Q: The target is a bacterial HTH arsR-type domain-containing protein: MNYDEMAVILKALADPKRLKIIDLLTGGSLCACELLKHFDFTQPTLSHHMKILEKAGVVMVTKKGIWHHYQLTEDFIRQFLDSQMQLFGISKLSTVR
The starting antibody Fv is: VH: QVQLQESGPGLVKPSETLSLTCTVSGFSISGQYWHWVRQAPGKGLEWLGVINSKGKTKYNTPFTSRLTISVDTSKNQFSLKLSSVTAADTAVYYCARLGLVTPHHWGQGTLVTVSS VL: EIVLTQSPDFQSVTPKEKVTITCRASQSVFKFLHWYQQKPDQSPKLLIKHATTLESGIPSRFSGSGSGTDFTLTINSLEAEDAATYYCQQNLGRPVTFGQGTKLEIK

Structure prediction before any mutation:
Amino acid sequence: MNYDEMAVILKALADPKRLKIIDLLTGGSLCACELLKHFDFTQPTLSHHMKILEKAGVVMVTKKGIWHHYQLTEDFIRQFLDSQMQLFGISKLSTVR
Amino acid sequence: QVQLQESGPGLVKPSETLSLTCTVSGFSISGQYWHWVRQAPGKGLEWLGVINSKGKTKYNTPFTSRLTISVDTSKNQFSLKLSSVTAADTAVYYCARLGLVTPHHWGQGTLVTVSS
Amino acid sequence: EIVLTQSPDFQSVTPKEKVTITCRASQSVFKFLHWYQQKPDQSPKLLIKHATTLESGIPSRFSGSGSGTDFTLTINSLEAEDAATYYCQQNLGRPVTFGQGTKLEIK
Repeated sequence: MNYDEMAVILKALADPKRLKIIDLLTGGSLCACELLKHFDFTQPTLSHHMKILEKAGVVMVTKKGIWHHYQLTEDFIRQFLDSQMQLFGISKLSTVR
Repeated sequence: QVQLQESGPGLVKPSETLSLTCTVSGFSISGQYWHWVRQAPGKGLEWLGVINSKGKTKYNTPFTSRLTISVDTSKNQFSLKLSSVTAADTAVYYCARLGLVTPHHWGQGTLVTVSS
Repeated sequence: EIVLTQSPDFQSVTPKEKVTITCRASQSVFKFLHWYQQKPDQSPKLLIKHATTLESGIPSRFSGSGSGTDFTLTINSLEAEDAATYYCQQNLGRPVTFGQGTKLEIK
């Protein structure tokens, strides 16, 4: 991951509400209705945050009926953790151990 | 609720290819890592390899020449082929989701016996 | 490869006693160490995730501690149903590895 790609992802994560969304999704896939229960904002605001996270590759979305379901992508997690460790001179997660 | 189900022949002849399929239900296979693990009778758990929905794989070193893991996103399935089997490959085979920060799920396991 | 070494390999235990099982990793896995219970003819059942977090539906007599290289699974007040083989597992490194297992039997 080069510096430009890393900066895009870091900007997507640099919001307390988006970090909370990521934390909630560590337990598995959630629909928009389930996520909204944890916030004071409305569905349009949630959709805005999820588009930012999806564009950065942090989450993926599946439509089931009228509801969107969101889940974390493990590819993002592994690649981002490896890039941060490399930035600080630590070995890669997926290729070393 | 996420469920994983192994399917395939329970008996394979020596030198032939062991072939198994894992069907994932209740969850999209995309964006996740899917694992194969086996356990010989009376022995511990042995990790075989992993695949993502784009077909990128990593195999445990002893199996790199014999193991192929593949994915079919349209069927929400991933598969294992182990070539040139011997009696040492007799084991219960599990498909699994072993997420780094996401939930873990295991199939029920299927016994594959290598015998003539 | 990250090697996980469990201790003990086998233990025969009286009901209601406290049981401690250790797992040592050959290099740091941070908190990415998980504990499984396996009964005969069953798939592994997750007990503890990320070293210390109890999985939903698992009795509170199970607990986990540690980080880095040294980890412990504790069963407070053992019950007869806890007779099983226990495995530690790390998924930070690839290959994913398991400890050799600890078999618990009831006296």
How does it sit?

A: Numbering runs sequentially along each chain, and residues without VH or VL belong to the target. The Fv gathers around the helical residues E74, D75 and R78. VH Y33 lies against them, VH G31 pairs backbones with E74, and VL R94 forms a salt bridge to E74. These structures and all effects on binding are computed estimates, untested by experiment.

Q: VH Y33 also hydrogen-bonds to D75. So if I introduce VH Y33I, does predicted binding go down?

A: No, it holds steady, though the pose is too uncertain to explain why. The start remains the running best.

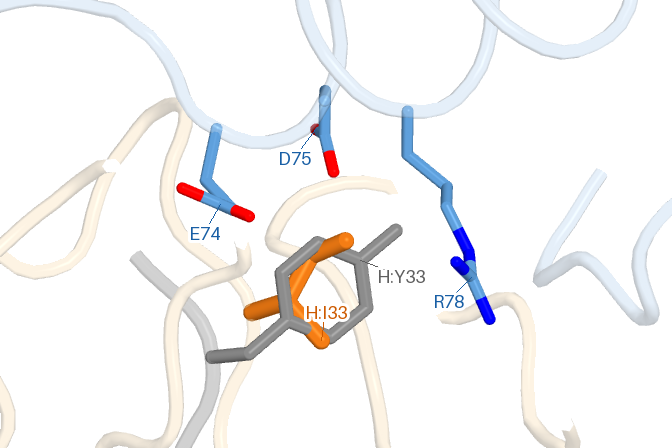
VH Y33I near E74, D75 and R78, with the old side chain gray, the new orange and target residues blue. Only one of the repeated predictions is pictured each time, with dashes for its possible hydrogen bonds; the text counts only contacts that most of the models share.

Q: The backbone of VL N91 hydrogen-bonds to R78. Can VL N91S out-bind the running best?

A: No, a tie is predicted. Serine keeps that bond, which probably accounts for the tolerance.

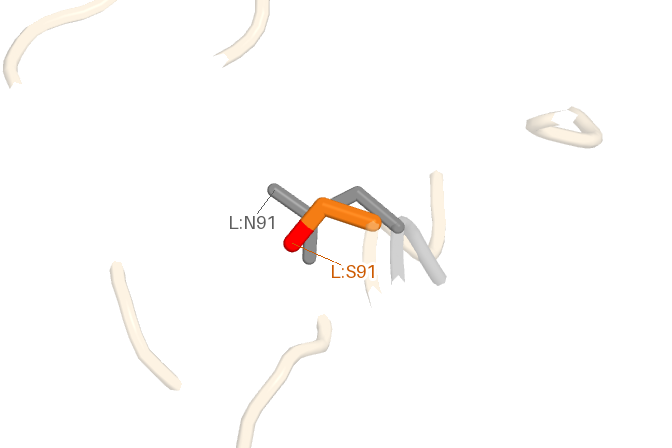
VL N91S, with no target residue near enough to draw.

Q: VH G99 grazes E74, and VH L100 rests on R78. Does VH G99L with VH L100M improve binding, or is it a liability?

A: It's a predicted liability, with no reliable pose. Leucine may crowd the loop, but neither mutation can be blamed individually.

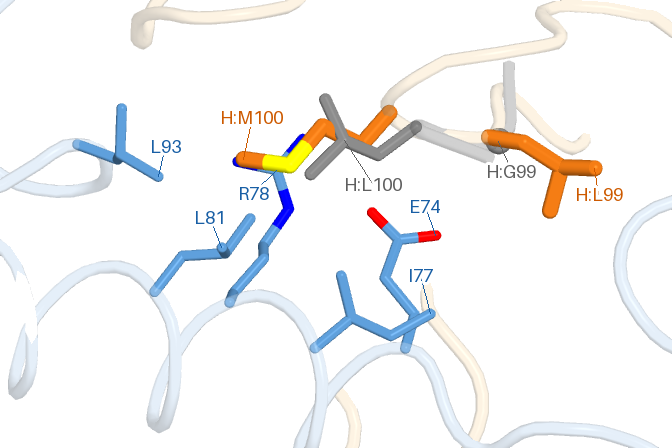
VH G99L and VH L100M overlaid on the earlier pose, near E74, I77 and R78.

Q: VH K58 just reaches T95. If VH K58S were made, would binding suffer?

A: No, it is expected to hold steady. Serine makes no lasting contact, and the pose shifts. VH L100 gains E74 and I77 while VH F27 leaves Q71, among other changes that may cancel out.

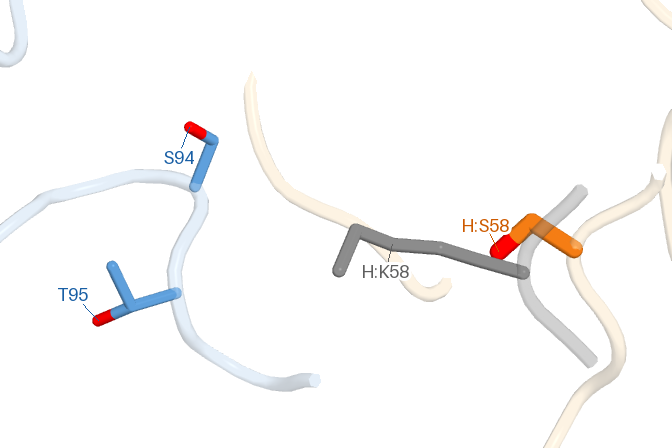
VH K58S near S94 and T95.

Q: VH S30 brushes M60 and Q71. If I introduce VH S30D, does binding go down?

A: No, predicted binding stays level. Aspartate only grazes M60, probably too lightly to matter.

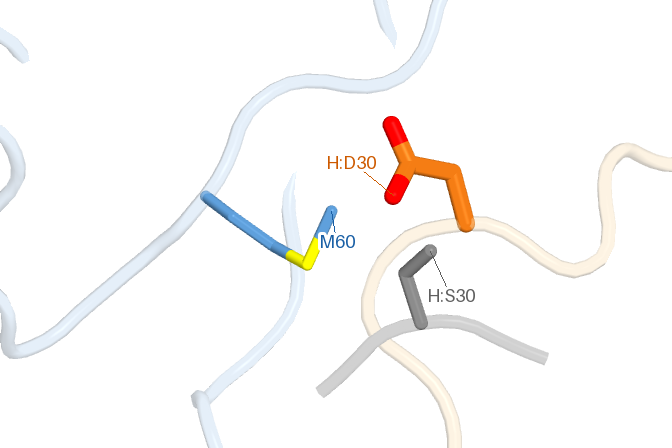
VH S30D near M60.

Q: VL Q27 has no stable target contact. Can the VL Q27L variant out-bind the running best?

A: No, it ties in the prediction. Leucine also fails to engage, a likely reason.

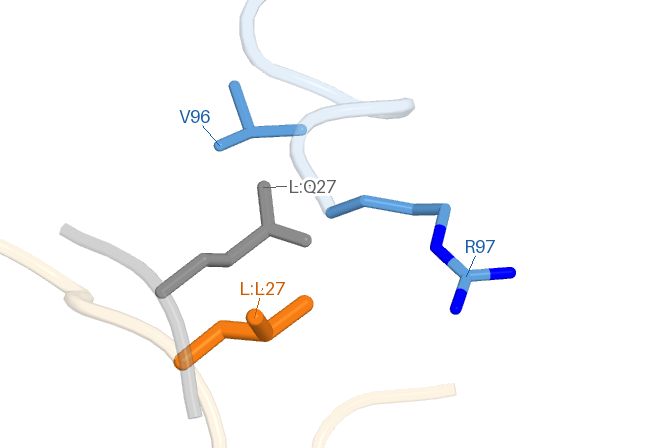
VL Q27L near V96 and R97.

Q: At that same unengaged glutamine, does VL Q27Y improve binding, or is it a liability?

A: Neither; it's modeled as neutral. The ring reaches V96, but this apparently adds little.

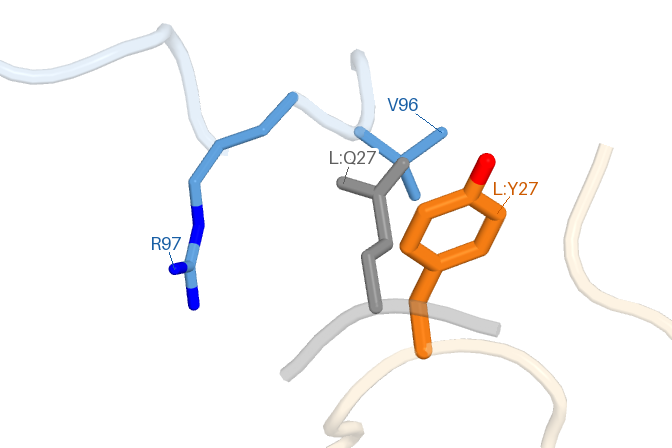
VL Q27Y near V96 and R97.

Q: Returning to VL N91 and its backbone bond to R78, would binding suffer with VL N91H?

A: Yes, it is predicted to suffer. No dependable pose emerges, so it is only a guess that the ring is too bulky where serine fits.

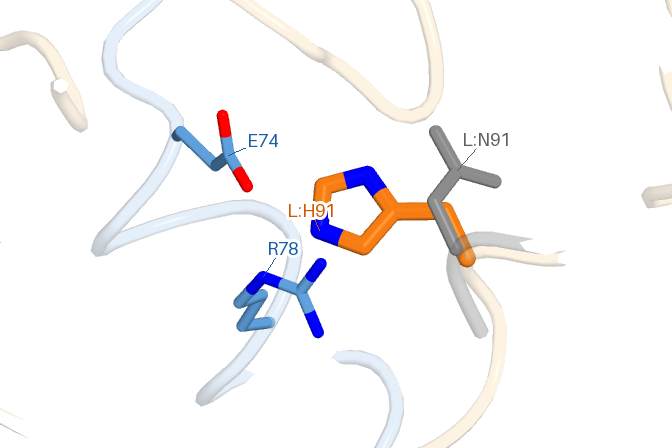
VL N91H overlaid on the earlier pose, near E74 and R78.

Q: VL R94 pairs with E74 and lies against the positively charged R78. If I introduce VL R94Y, does binding go down?

A: No, predicted binding goes up, making this the running best. Tyrosine hydrogen-bonds to R78, bonds through its backbone to S94, and lies along R78, S94, T95 and V96. Relieving charge repulsion and broadening the contact probably outweigh the lost salt bridge.

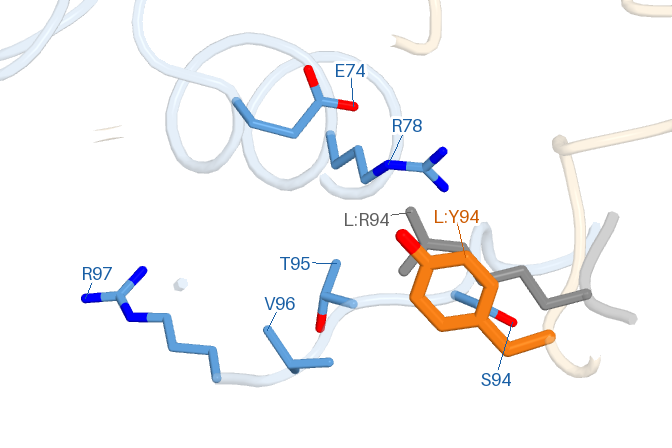
VL R94Y near E74, R78 and S94 through R97.

Q: VL N91 still has its backbone bond to R78. Can VL N91D out-bind the new running best?

A: No, it is predicted to fall short. Aspartate forms a salt bridge with R78, but VL Y94 loses its hold on that arginine and VH Y33 its bond to D75. The new pairing may cost more than it returns.

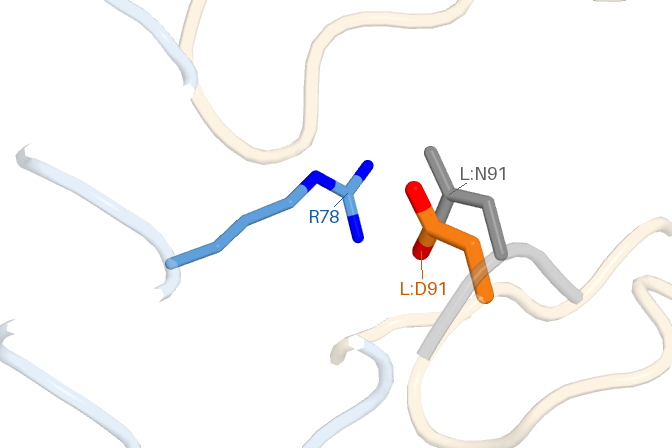
VL N91D near R78.

Q: VH G31 bonds backbone to backbone with E74. Does VH G31P help, or is it a liability?

A: It's a liability in the prediction, and the pose is unresolved. Proline lacks an amide hydrogen and restricts the backbone, either of which could disrupt that pairing.

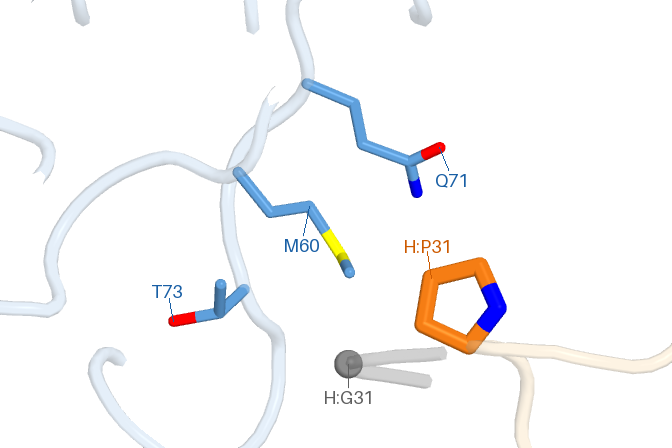
VH G31P near M60, Q71 and T73.

Q: VH Y33 now touches E74, D75, R78 and V96, and hydrogen-bonds to D75. If VH Y33L were made, would binding suffer?

A: No, predicted binding would improve, and this becomes the running best. Leucine keeps the packing without the hydrogen bond, while VH G31 and VH N52 gain bonds to D75. Its shape may let these neighbors settle in. Isoleucine's earlier tie could reflect its different branching or the different background.

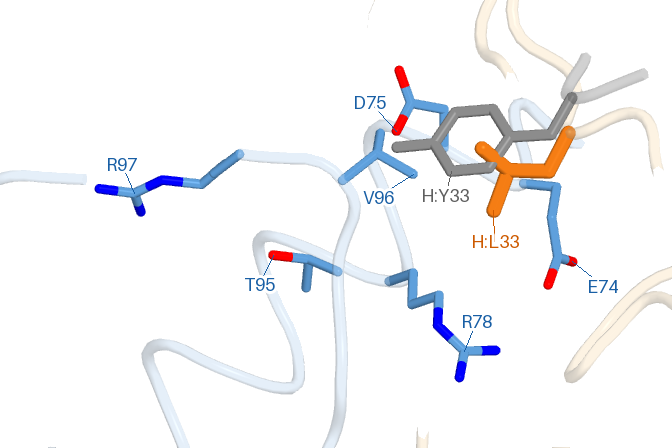
VH Y33L near E74, D75, R78 and V96.

Q: VH K58 now rests on V96, and VL N91 keeps its backbone bond to R78. If I introduce VH K58Y and VL N91D together, does binding go down?

A: No, it is predicted to rise, and both join the running best. The tyrosine only skims V96, and the aspartate keeps the backbone bond with no salt bridge. Elsewhere, VH S30 meets M60, VH K56 meets R97 and VL F30 meets I90, so a wider footprint may help. Neither mutation earns sole credit, especially as VH Y33L has arrived since the earlier aspartate variant.

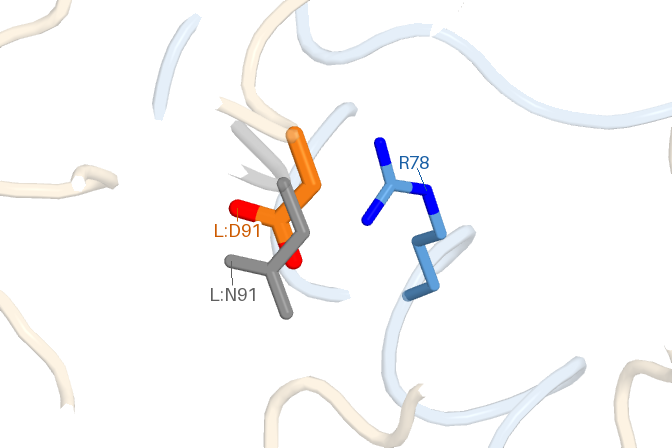
VL N91D beside R78.

Q: VH R97 lightly touches Q71. Can VH R97N out-bind the running best?

A: No, its predicted binding falls short. Asparagine has no stable contact, VH V101 leaves I77, and VH L33 leaves E74. The arginine may help hold CDR-H3 in shape.

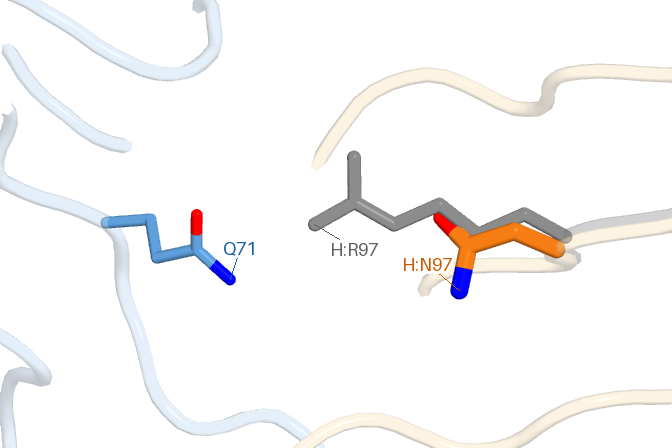
VH R97N near Q71.

Q: VH L100 bonds to E74 through its backbone. Does VH L100F improve binding, or is it a liability?

A: It's a severe predicted liability. The bond stays and the ring meets R78, L81 and L93, but VH V101 loses I77 and VH P103 loses G28. Accommodating the ring probably displaces the rest of the loop.

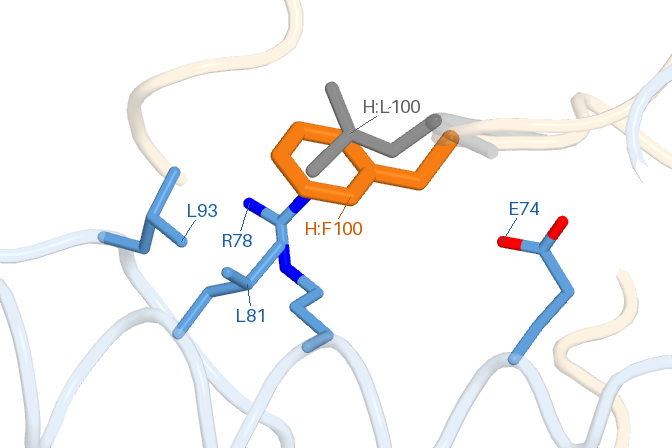
VH L100F near E74, R78, L81 and L93.

Q: VH S28 skims T62 and Q71. Would binding suffer with VH S28A?

A: No, it is expected to hold steady. Alanine makes the same faint contacts, suggesting the hydroxyl is dispensable.

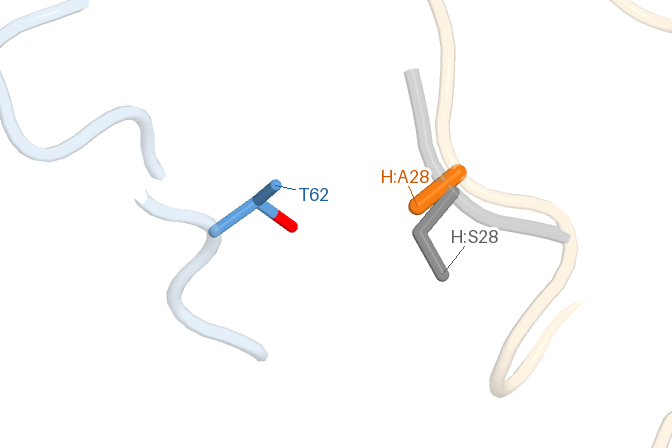
VH S28A near T62.

Q: VH T102 sits against L72 and bonds to E74 through both backbone and side chain. If I introduce VH T102K, does binding go down?

A: Yes, predicted binding drops sharply. Lysine merely brushes T26, G27 and G28, and VH V101 leaves I77. The long side chain apparently cannot reproduce threonine's close grip on E74, despite its complementary charge.

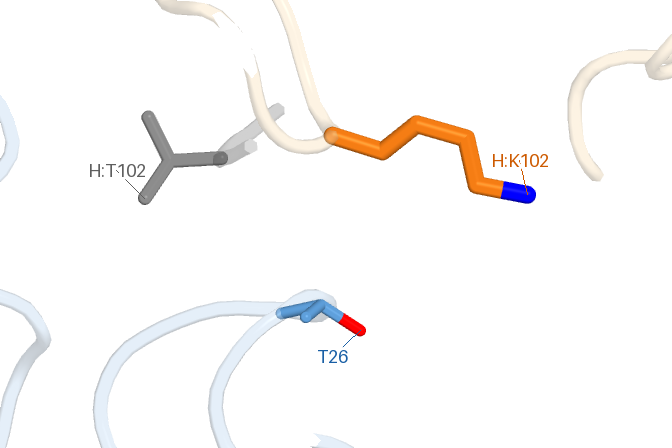
VH T102K near T26, with the old binder overlaid on the new pose.

Q: VH G99 grazes E74, while VL Y94 bonds to R78 and S94 and lies along both and T95. Can VH G99S with VL Y94F out-bind the running best?

A: No, it is predicted to fall far short. Serine presses on E74, and VH V101 and VH T102 lose their backbone bonds to it. Phenylalanine keeps the packing but lacks the hydroxyl that bonds to R78. Either mutation, or both, could be responsible.

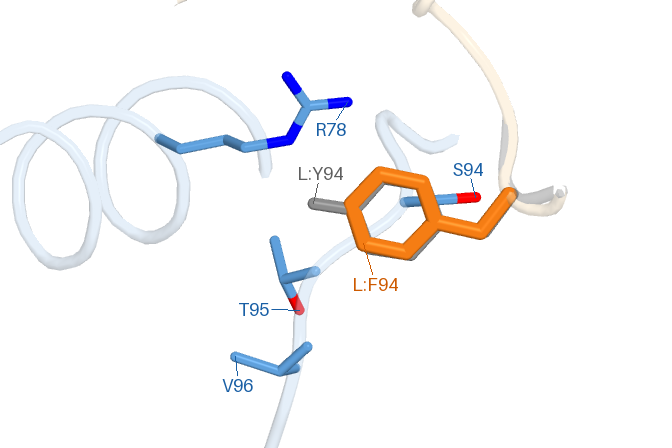
VL Y94F near R78, S94, T95 and V96.

Q: Which design comes out best overall?

A: The one carrying VH Y33L, VH K58Y, VL N91D and VL R94Y: VH: QVQLQESGPGLVKPSETLSLTCTVSGFSISGQLWHWVRQAPGKGLEWLGVINSKGKTYYNTPFTSRLTISVDTSKNQFSLKLSSVTAADTAVYYCARLGLVTPHHWGQGTLVTVSS VL: EIVLTQSPDFQSVTPKEKVTITCRASQSVFKFLHWYQQKPDQSPKLLIKHATTLESGIPSRFSGSGSGTDFTLTINSLEAEDAATYYCQQDLGYPVTFGQGTKLEIK
It is predicted to bind far better than the start, with moderate confidence in the modeled interface.

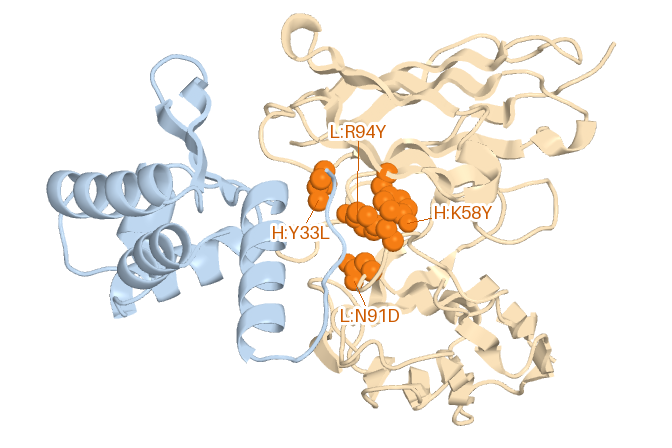
The final complex, with the target pale blue, the binder pale orange and the mutated side chains as orange spheres.

Q: What does this target want from a binder?

A: The predictions favor a close fit around E74, D75 and R78. E74 takes backbone bonds from VH G31 and from VH L100 through VH T102, plus the threonine hydroxyl, while VH V101 covers L72 and I77. That argues for keeping glycine at VH 31, leucine at VH 100, threonine at VH 102, the nearby VH R97 and probably VH G99. D75 is suited by leucine at VH 33 beside the hydrogen-bonding VH N52. R78 favors tyrosine over arginine at VL 94, where the ring also meets the target's tail. VH Y58 and VL D91 are supported only as a pair.

The predictions disfavor proline at VH 31, histidine at VL 91 and extra bulk in CDR-H3, while mutations at VH 28, VH 30 and VL 27 change little. They also caution against gaining a salt bridge or aromatic contact at the expense of the neighboring contacts.